Student: Which surface of the target, an IrrE N-terminal-like domain-containing protein from Clostridia, does this nanobody cover?

The target is MTYIREAEKIANKYNTRNPVEIAKNMDISVVYLPFDELYGMACSLGKYRLIGVNSGLDEPIQRLVIAHELGHFVLHPEGNFFFILNETMFYSKFEYQANMFAIGLCYGEEVARYDYVREIASGKIENLCKIL

The starting nanobody is QVQLQESGGGLVQAGGSLRLSCAASAAISRAVYVGWYRQAPGKERAAAAAAIASSYTFAADSVKGRFTISRDNAKNTVYLQMNSLKPEDTAVYYCAAVWYRRGPEPYWGQGTQVTVSS

Predicted structure:
């Protein structure tokens, strides 16, 4: 899949799967904010690129959220995106792609190819932390 | 359906100031993101300044220190204070806001023209 391959390219380019380190290498600011209903968001302001991540999430979930938002910058460079808590946002091709990018980045291409992983990517991304 | 209406644009001399207003038909206190975007002739729309989660603000390099975004929840209005205006700031300015209960896409105003003369 193209988005899994893009995740592998990013991991290889920066020699890490840690999304916080990747964001630093890409000159993308990561800020932790007290969102009420979002996992996180990605937005651009001129040349500045920013990931906001929900400060109330457990750290492993925050890492997956950061990877998800990186997926938007790599795969969908033109938009502002919001990752809504407690709802399945897989009504958009772009949100599914960002979820699969995050899984490929954090867990590797082999894990991202399993059918059960694709089913989970349609729902709450935090459930992947509990399986692996 | 949310309506955003900009006002306060116009013609101003270089070095001058303008304050743009954006009146919203939905509660700005519940918007997770508010922003001001601008589009100069022949260019793509680009963000100028934004505020996230009620308190975090940022601005593009080209306007940093000159433009300040704010909101007044009681008046349900978002503002852009523009100081030390330059001819390069000439553009149509758009207000944008996101309410996560209404979906992930921003609502946009129709725009207000700002023209900065030399």

Tutor: It covers largely hydrophobic strands and adjoining loops that carry some acidic residues. All structures and binding changes here are computed predictions, not measurements. Numbering is sequential along each chain, with no antibody scheme. Each round builds on the template, the best design so far.

Student: What do the binder replacements A53->L and V98->M do?

Tutor: Predicted affinity is about unchanged, so neither is kept. In CDR2, L53 adds target P34 to alanine's contact with F35. In CDR3, M98 adds target N80 to valine's contact with F82. Binder V32 loses target L38, perhaps offsetting the extra packing.

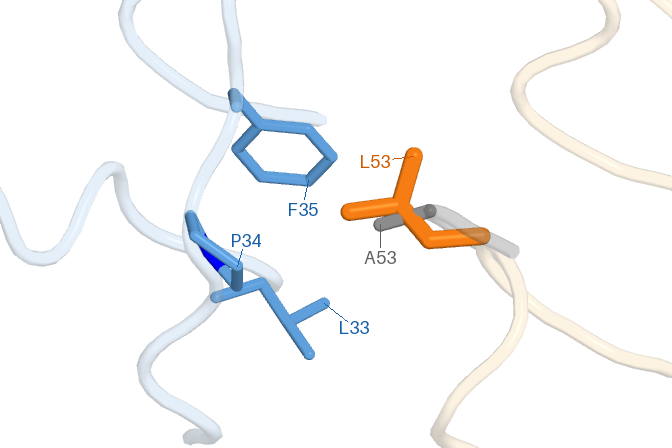
A53->L beside target L33, P34 and F35, with the old side chain gray, the new one orange and the target blue. Only one of the repeated predictions is pictured each time, with dashes for its possible hydrogen bonds; the text goes by what most predictions agree on, which may be fewer bonds.

Student: What about Y100->R and R101->H in CDR3?

Tutor: Predicted affinity decreases sharply. In the template, Y100 rests against target E37, L38 and I84, while R101 forms a salt bridge with E37. The variant cannot be placed reliably, so blaming the lost ring or charge pair is only an inference.

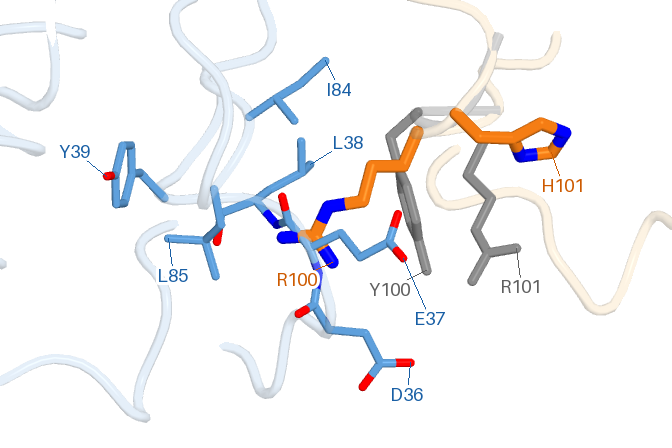
Y100->R and R101->H, overlaid on the template's pose, near target E37, L38 and I84.

Student: And V32->I with Y100->S?

Tutor: By the model, it is about as likely to bind, and the template stands. In CDR1, V32 touches target F35, L38 and F82, whereas I32 keeps only L38. S100 holds none of tyrosine's contacts, and the binder shifts. The contacts don't explain why these losses are tolerated.

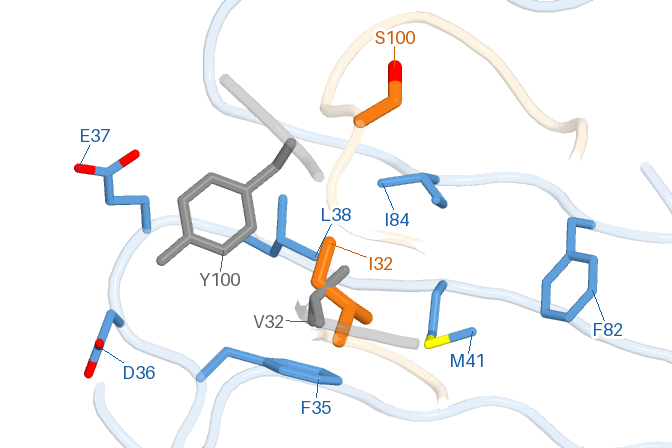
V32->I and Y100->S near target F35, E37, L38 and F82.

Student: How do Y33->L and V98->I fare?

Tutor: They are predicted to boost binding greatly, and both enter the template. Binder L33 in CDR1 gives up tyrosine's contact with target F82 and just grazes target C43 and L45. I98 stays on F82, and binder Y100 and P104 now join it, although binder V32 and I52 lose some packing. Removing the bulky ring may let CDR3 close around target F82, but neither replacement can be credited alone.

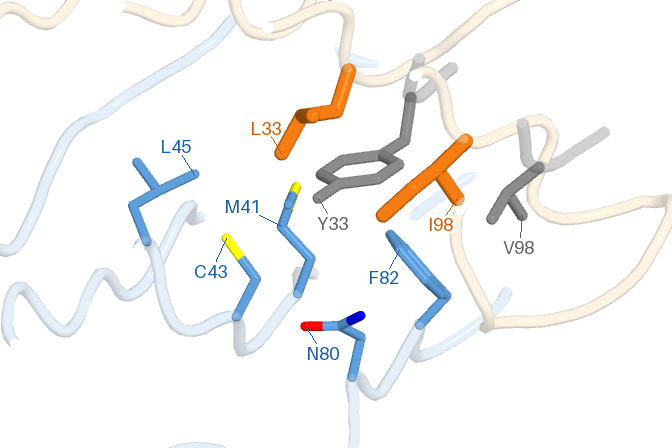
Y33->L and V98->I near target C43, L45 and F82.

Student: From that template, what happens with L33->F and R101->G?

Tutor: This is expected to be a much weaker binder. F33 meets target L45 more fully than leucine does, but glycine removes R101's salt bridges to target E37 and E87. Losing that charge pairing and loosening the loop plausibly outweigh the added packing.

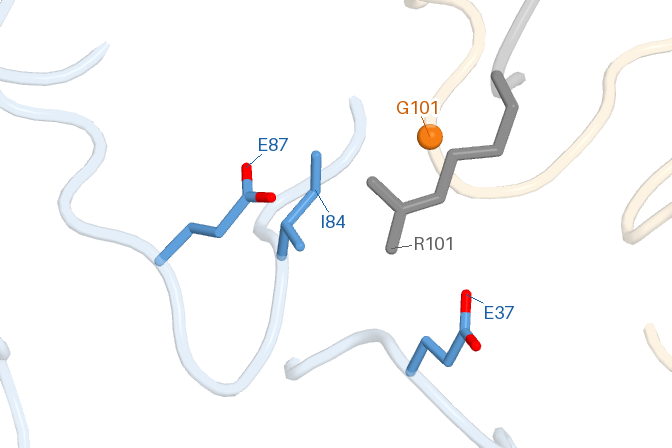
R101->G near target E37, I84 and E87.

Student: What about Y56->F and F58->D in CDR2?

Tutor: The variant is far less likely to bind, by the model. The template's Y56 lies against target V31 and L50, and its F58 against target L45 and Y48. No dependable pose emerges afterward, but a charged aspartate probably suits that hydrophobic patch poorly.

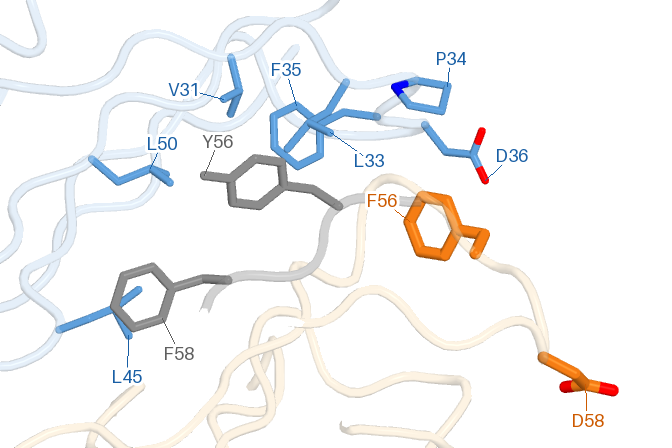
Y56->F and F58->D, overlaid on the template's pose, near target V31, L45 and L50.

Student: Suppose Y56->F comes with W99->L instead?

Tutor: Predicted affinity again decreases steeply. F56 keeps target V31 and L50 and adds Y48, while neither side chain at CDR3 position 99 steadily touches the target. The contacts leave this unexplained, though the tyrosine hydroxyl may matter, or tryptophan may support the loop.

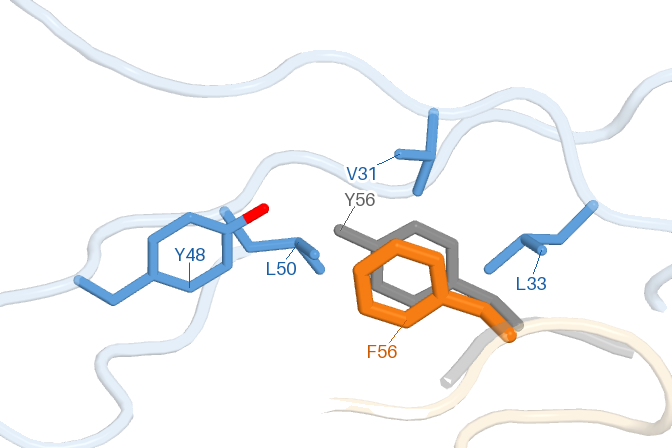
Y56->F among target V31, Y48 and L50.

Student: And Y56->K with F58->Y?

Tutor: The pair is predicted to diminish binding. Y58 preserves the ring's contacts with target L45 and Y48, but K56 retains only target V31 and loses L50. A flexible, charged lysine probably covers these strand residues less well than tyrosine.

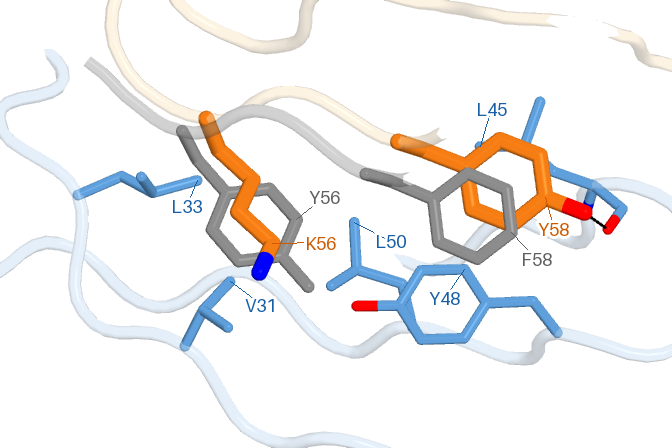
Y56->K and F58->Y near target V31, L45, Y48 and L50.

Student: What does the round with L33->K and P104->L give?

Tutor: A much weaker binder is expected, and its placement is uncertain. The template's P104, in CDR3, sits against target F82 and makes a backbone hydrogen bond to target N80. Leucine may disturb that geometry, while lysine could bring a charge near the target's nonpolar C43 and L45.

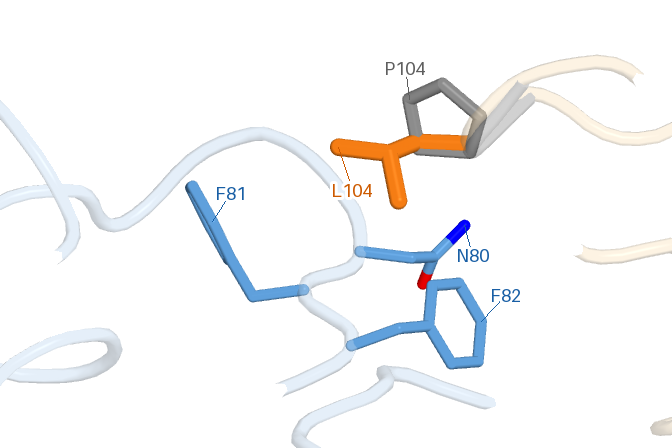
P104->L, overlaid on the template's pose, near target N80, F81 and F82.

Student: How about F58->I and Y100->L?

Tutor: There is a large decrease in predicted affinity. I58 still touches target L45 and Y48, and L100 still touches target L38 and F82, but tyrosine's hydrogen bond to target E37 disappears. Binder Y56 also loses target L50, and R101 its bridge to target E87. Smaller aliphatic groups may fill these sites less well than rings.

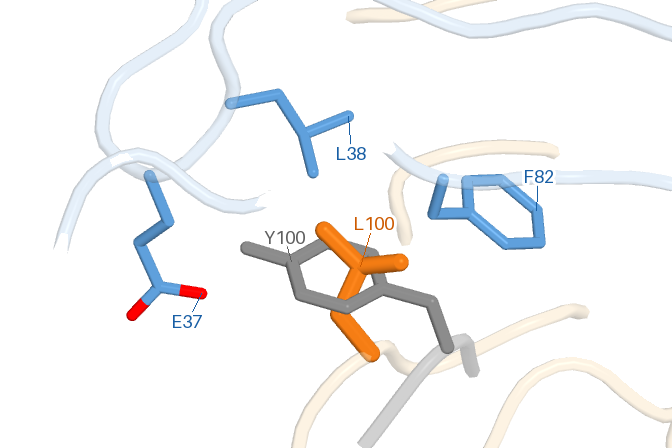
Y100->L beside target E37, L38 and F82.

Student: What if V32->I is paired with W99->L?

Tutor: That is predicted to diminish binding greatly. I32 adds target F35 and L38 to valine's contact with F82, binder I52 loses target L50, and position 99 still has no stable partner. Both rounds containing W99->L fare badly, hinting that tryptophan shapes CDR3, though neither isolates it.

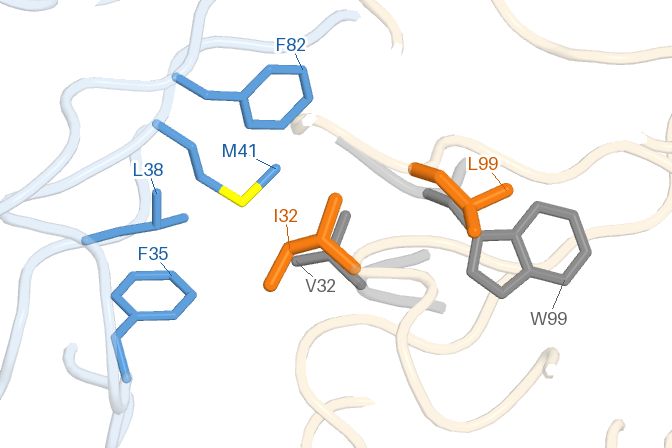
V32->I and W99->L with target F35, L38 and F82.

Student: And Y100->R with P104->G?

Tutor: By the model, binding is far less likely. R100 forms a salt bridge with target E37 but lacks tyrosine's packing on L38 and F82. G104 loses the hydrogen bond to target N80 and only brushes F82. The binder shifts, and although its D61 pairs with target K47, its R101 loses its bridges. New charge pairs seemingly cannot replace the cluster around target F82.

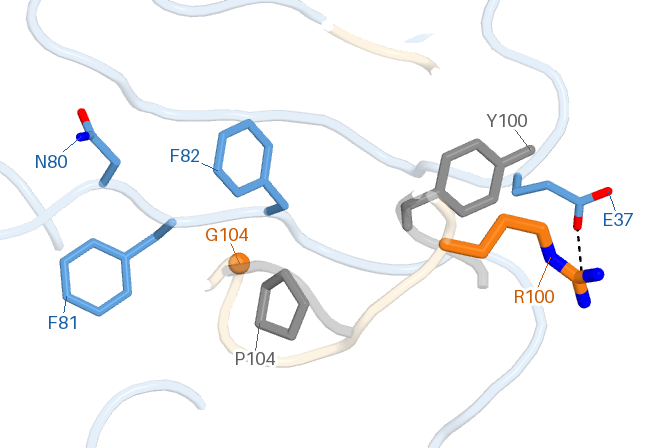
Y100->R and P104->G near target E37, N80 and F82, with the template overlaid on the new pose.

Student: What do S55->L and Y56->M do in CDR2?

Tutor: Predicted affinity decreases greatly. S55 skims target L33 and P34, whereas L55 settles against P34. M56 keeps tyrosine's partners, target V31 and L50. The contacts offer no clear cause, though a flat ring may fit better than a flexible chain.

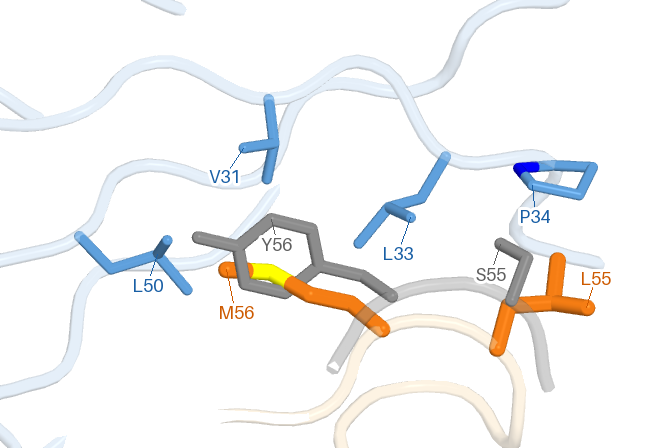
S55->L and Y56->M near target V31, L33, P34 and L50.

Student: And I52->M with Y56->H?

Tutor: The result is expected to be a far weaker binder. In CDR2, M52 adds target V31 and L33 to isoleucine's M41 and L50, but H56 loses L50. Binder F58 trades target L45 for L50, and R101 loses target E87. The smaller, more polar histidine may cover the strands poorly, or methionine may displace its neighbours.

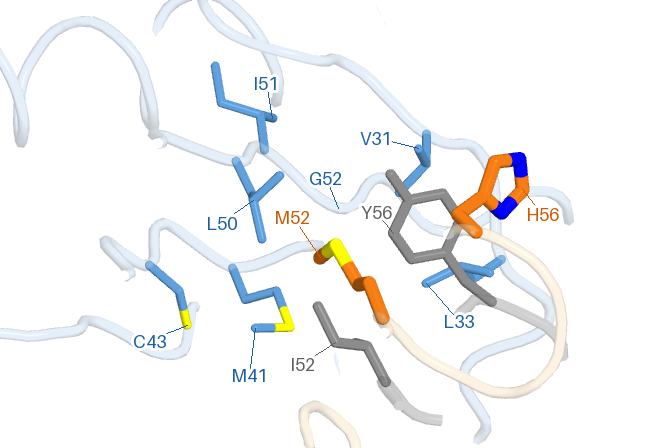
I52->M and Y56->H near target V31, L33, M41 and L50.

Student: What comes of F58->L and P104->G?

Tutor: They are predicted to diminish binding severely. L58 only grazes target L45 and L50, where phenylalanine lies firmly on L45 and Y48. G104 keeps faint contact with target N80 and F82, without the hydrogen bond. Thinner packing and a looser backbone probably contribute.

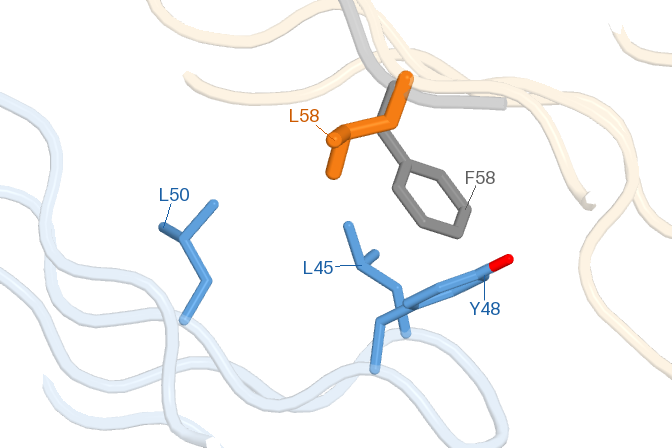
F58->L near target L45, Y48 and L50.

Student: How about Y100->H and P104->I?

Tutor: Predicted affinity decreases. H100 keeps the hydrogen bond to target E37 and the packing on L38 and F82. I104 touches target N80, F81 and F82 but loses proline's backbone hydrogen bond, which extra bulk may not repay.

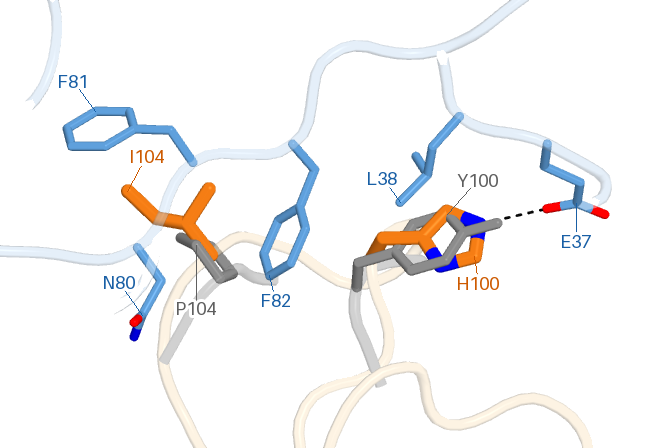
Y100->H and P104->I near target E37, L38, N80 and F82.

Student: And S54->F with I98->N?

Tutor: Predicted affinity increases, and both join the template. In CDR2, S54 has no lasting contact, whereas F54 reaches target L33, P34 and F35. N98 keeps isoleucine's contact with target F82 and hydrogen-bonds to N80. Binder I52 loses target M41 and L50, and R101 its bridge to target E37. The ring on a nonpolar patch and the amide pairing could each explain the gain.

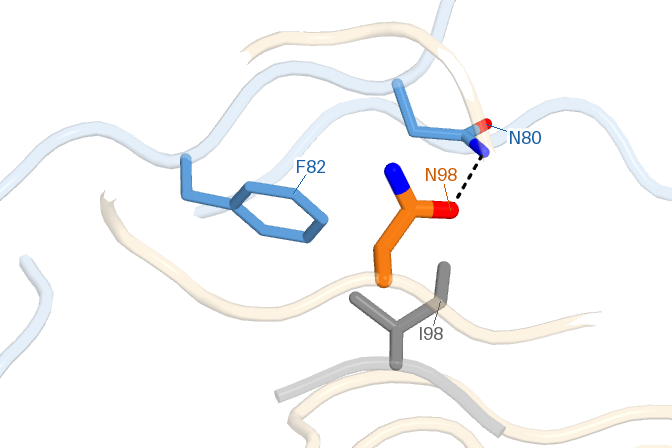
I98->N beside target N80 and F82.

Student: From there, what about L33->M and F58->M?

Tutor: This variant is much less likely to bind, by the model. Binder L33 by now touches target C43, L45 and N80, but M33 keeps only C43. M58 retains target L45 and Y48, yet the binder moves and its F54 loses target L33 and P34. The flexible methionines may seat it less precisely.

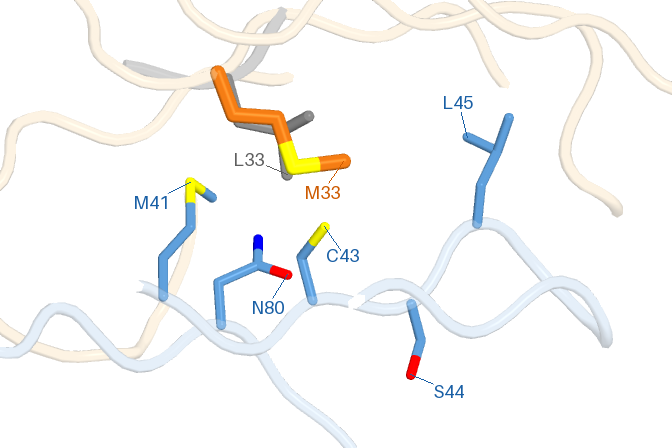
Binder L33->M near target C43, L45 and N80.

Student: Which design is best overall?

Tutor: The one carrying Y33->L, S54->F and V98->N, the last by way of isoleucine. It is expected to be a much stronger binder than the start, with a confidently predicted interface.

Its sequence is QVQLQESGGGLVQAGGSLRLSCAASAAISRAVLVGWYRQAPGKERAAAAAAIAFSYTFAADSVKGRFTISRDNAKNTVYLQMNSLKPEDTAVYYCAANWYRRGPEPYWGQGTQVTVSS

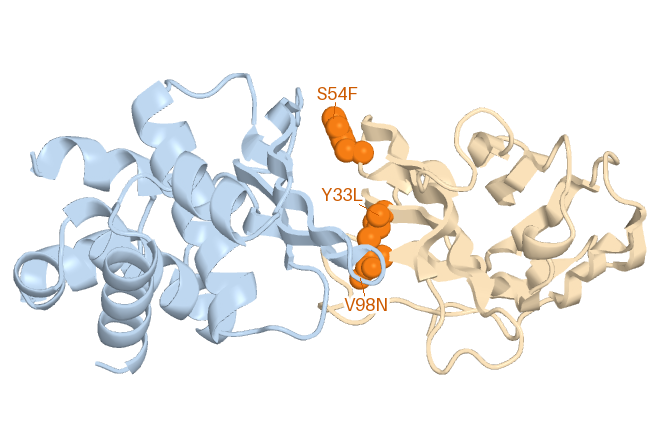
The final complex, with the target pale blue, the binder pale orange and side chains that differ from the start as orange spheres.

Student: So what does this target want from a binder?

Tutor: The predictions favor aromatic CDR2 side chains over its hydrophobic surface: F54 on target L33, P34 and F35, Y56 on target V31, L33 and L50, and F58 on target L45 and Y48. They favor leucine at binder position 33, and enclosing target F82 with binder V32, N98 and Y100. Polar contacts complete the fit, with binder N98 and the P104 backbone bonding to target N80, and a positive R101 meeting target E87.

Because the replacements come in pairs, these preferences are inferences. Still, the predictions argue against charges at binder positions 33, 56 and 58, removing the rings at 56 and 58, and replacing R101, P104 or even W99, which has no steady contact with the target.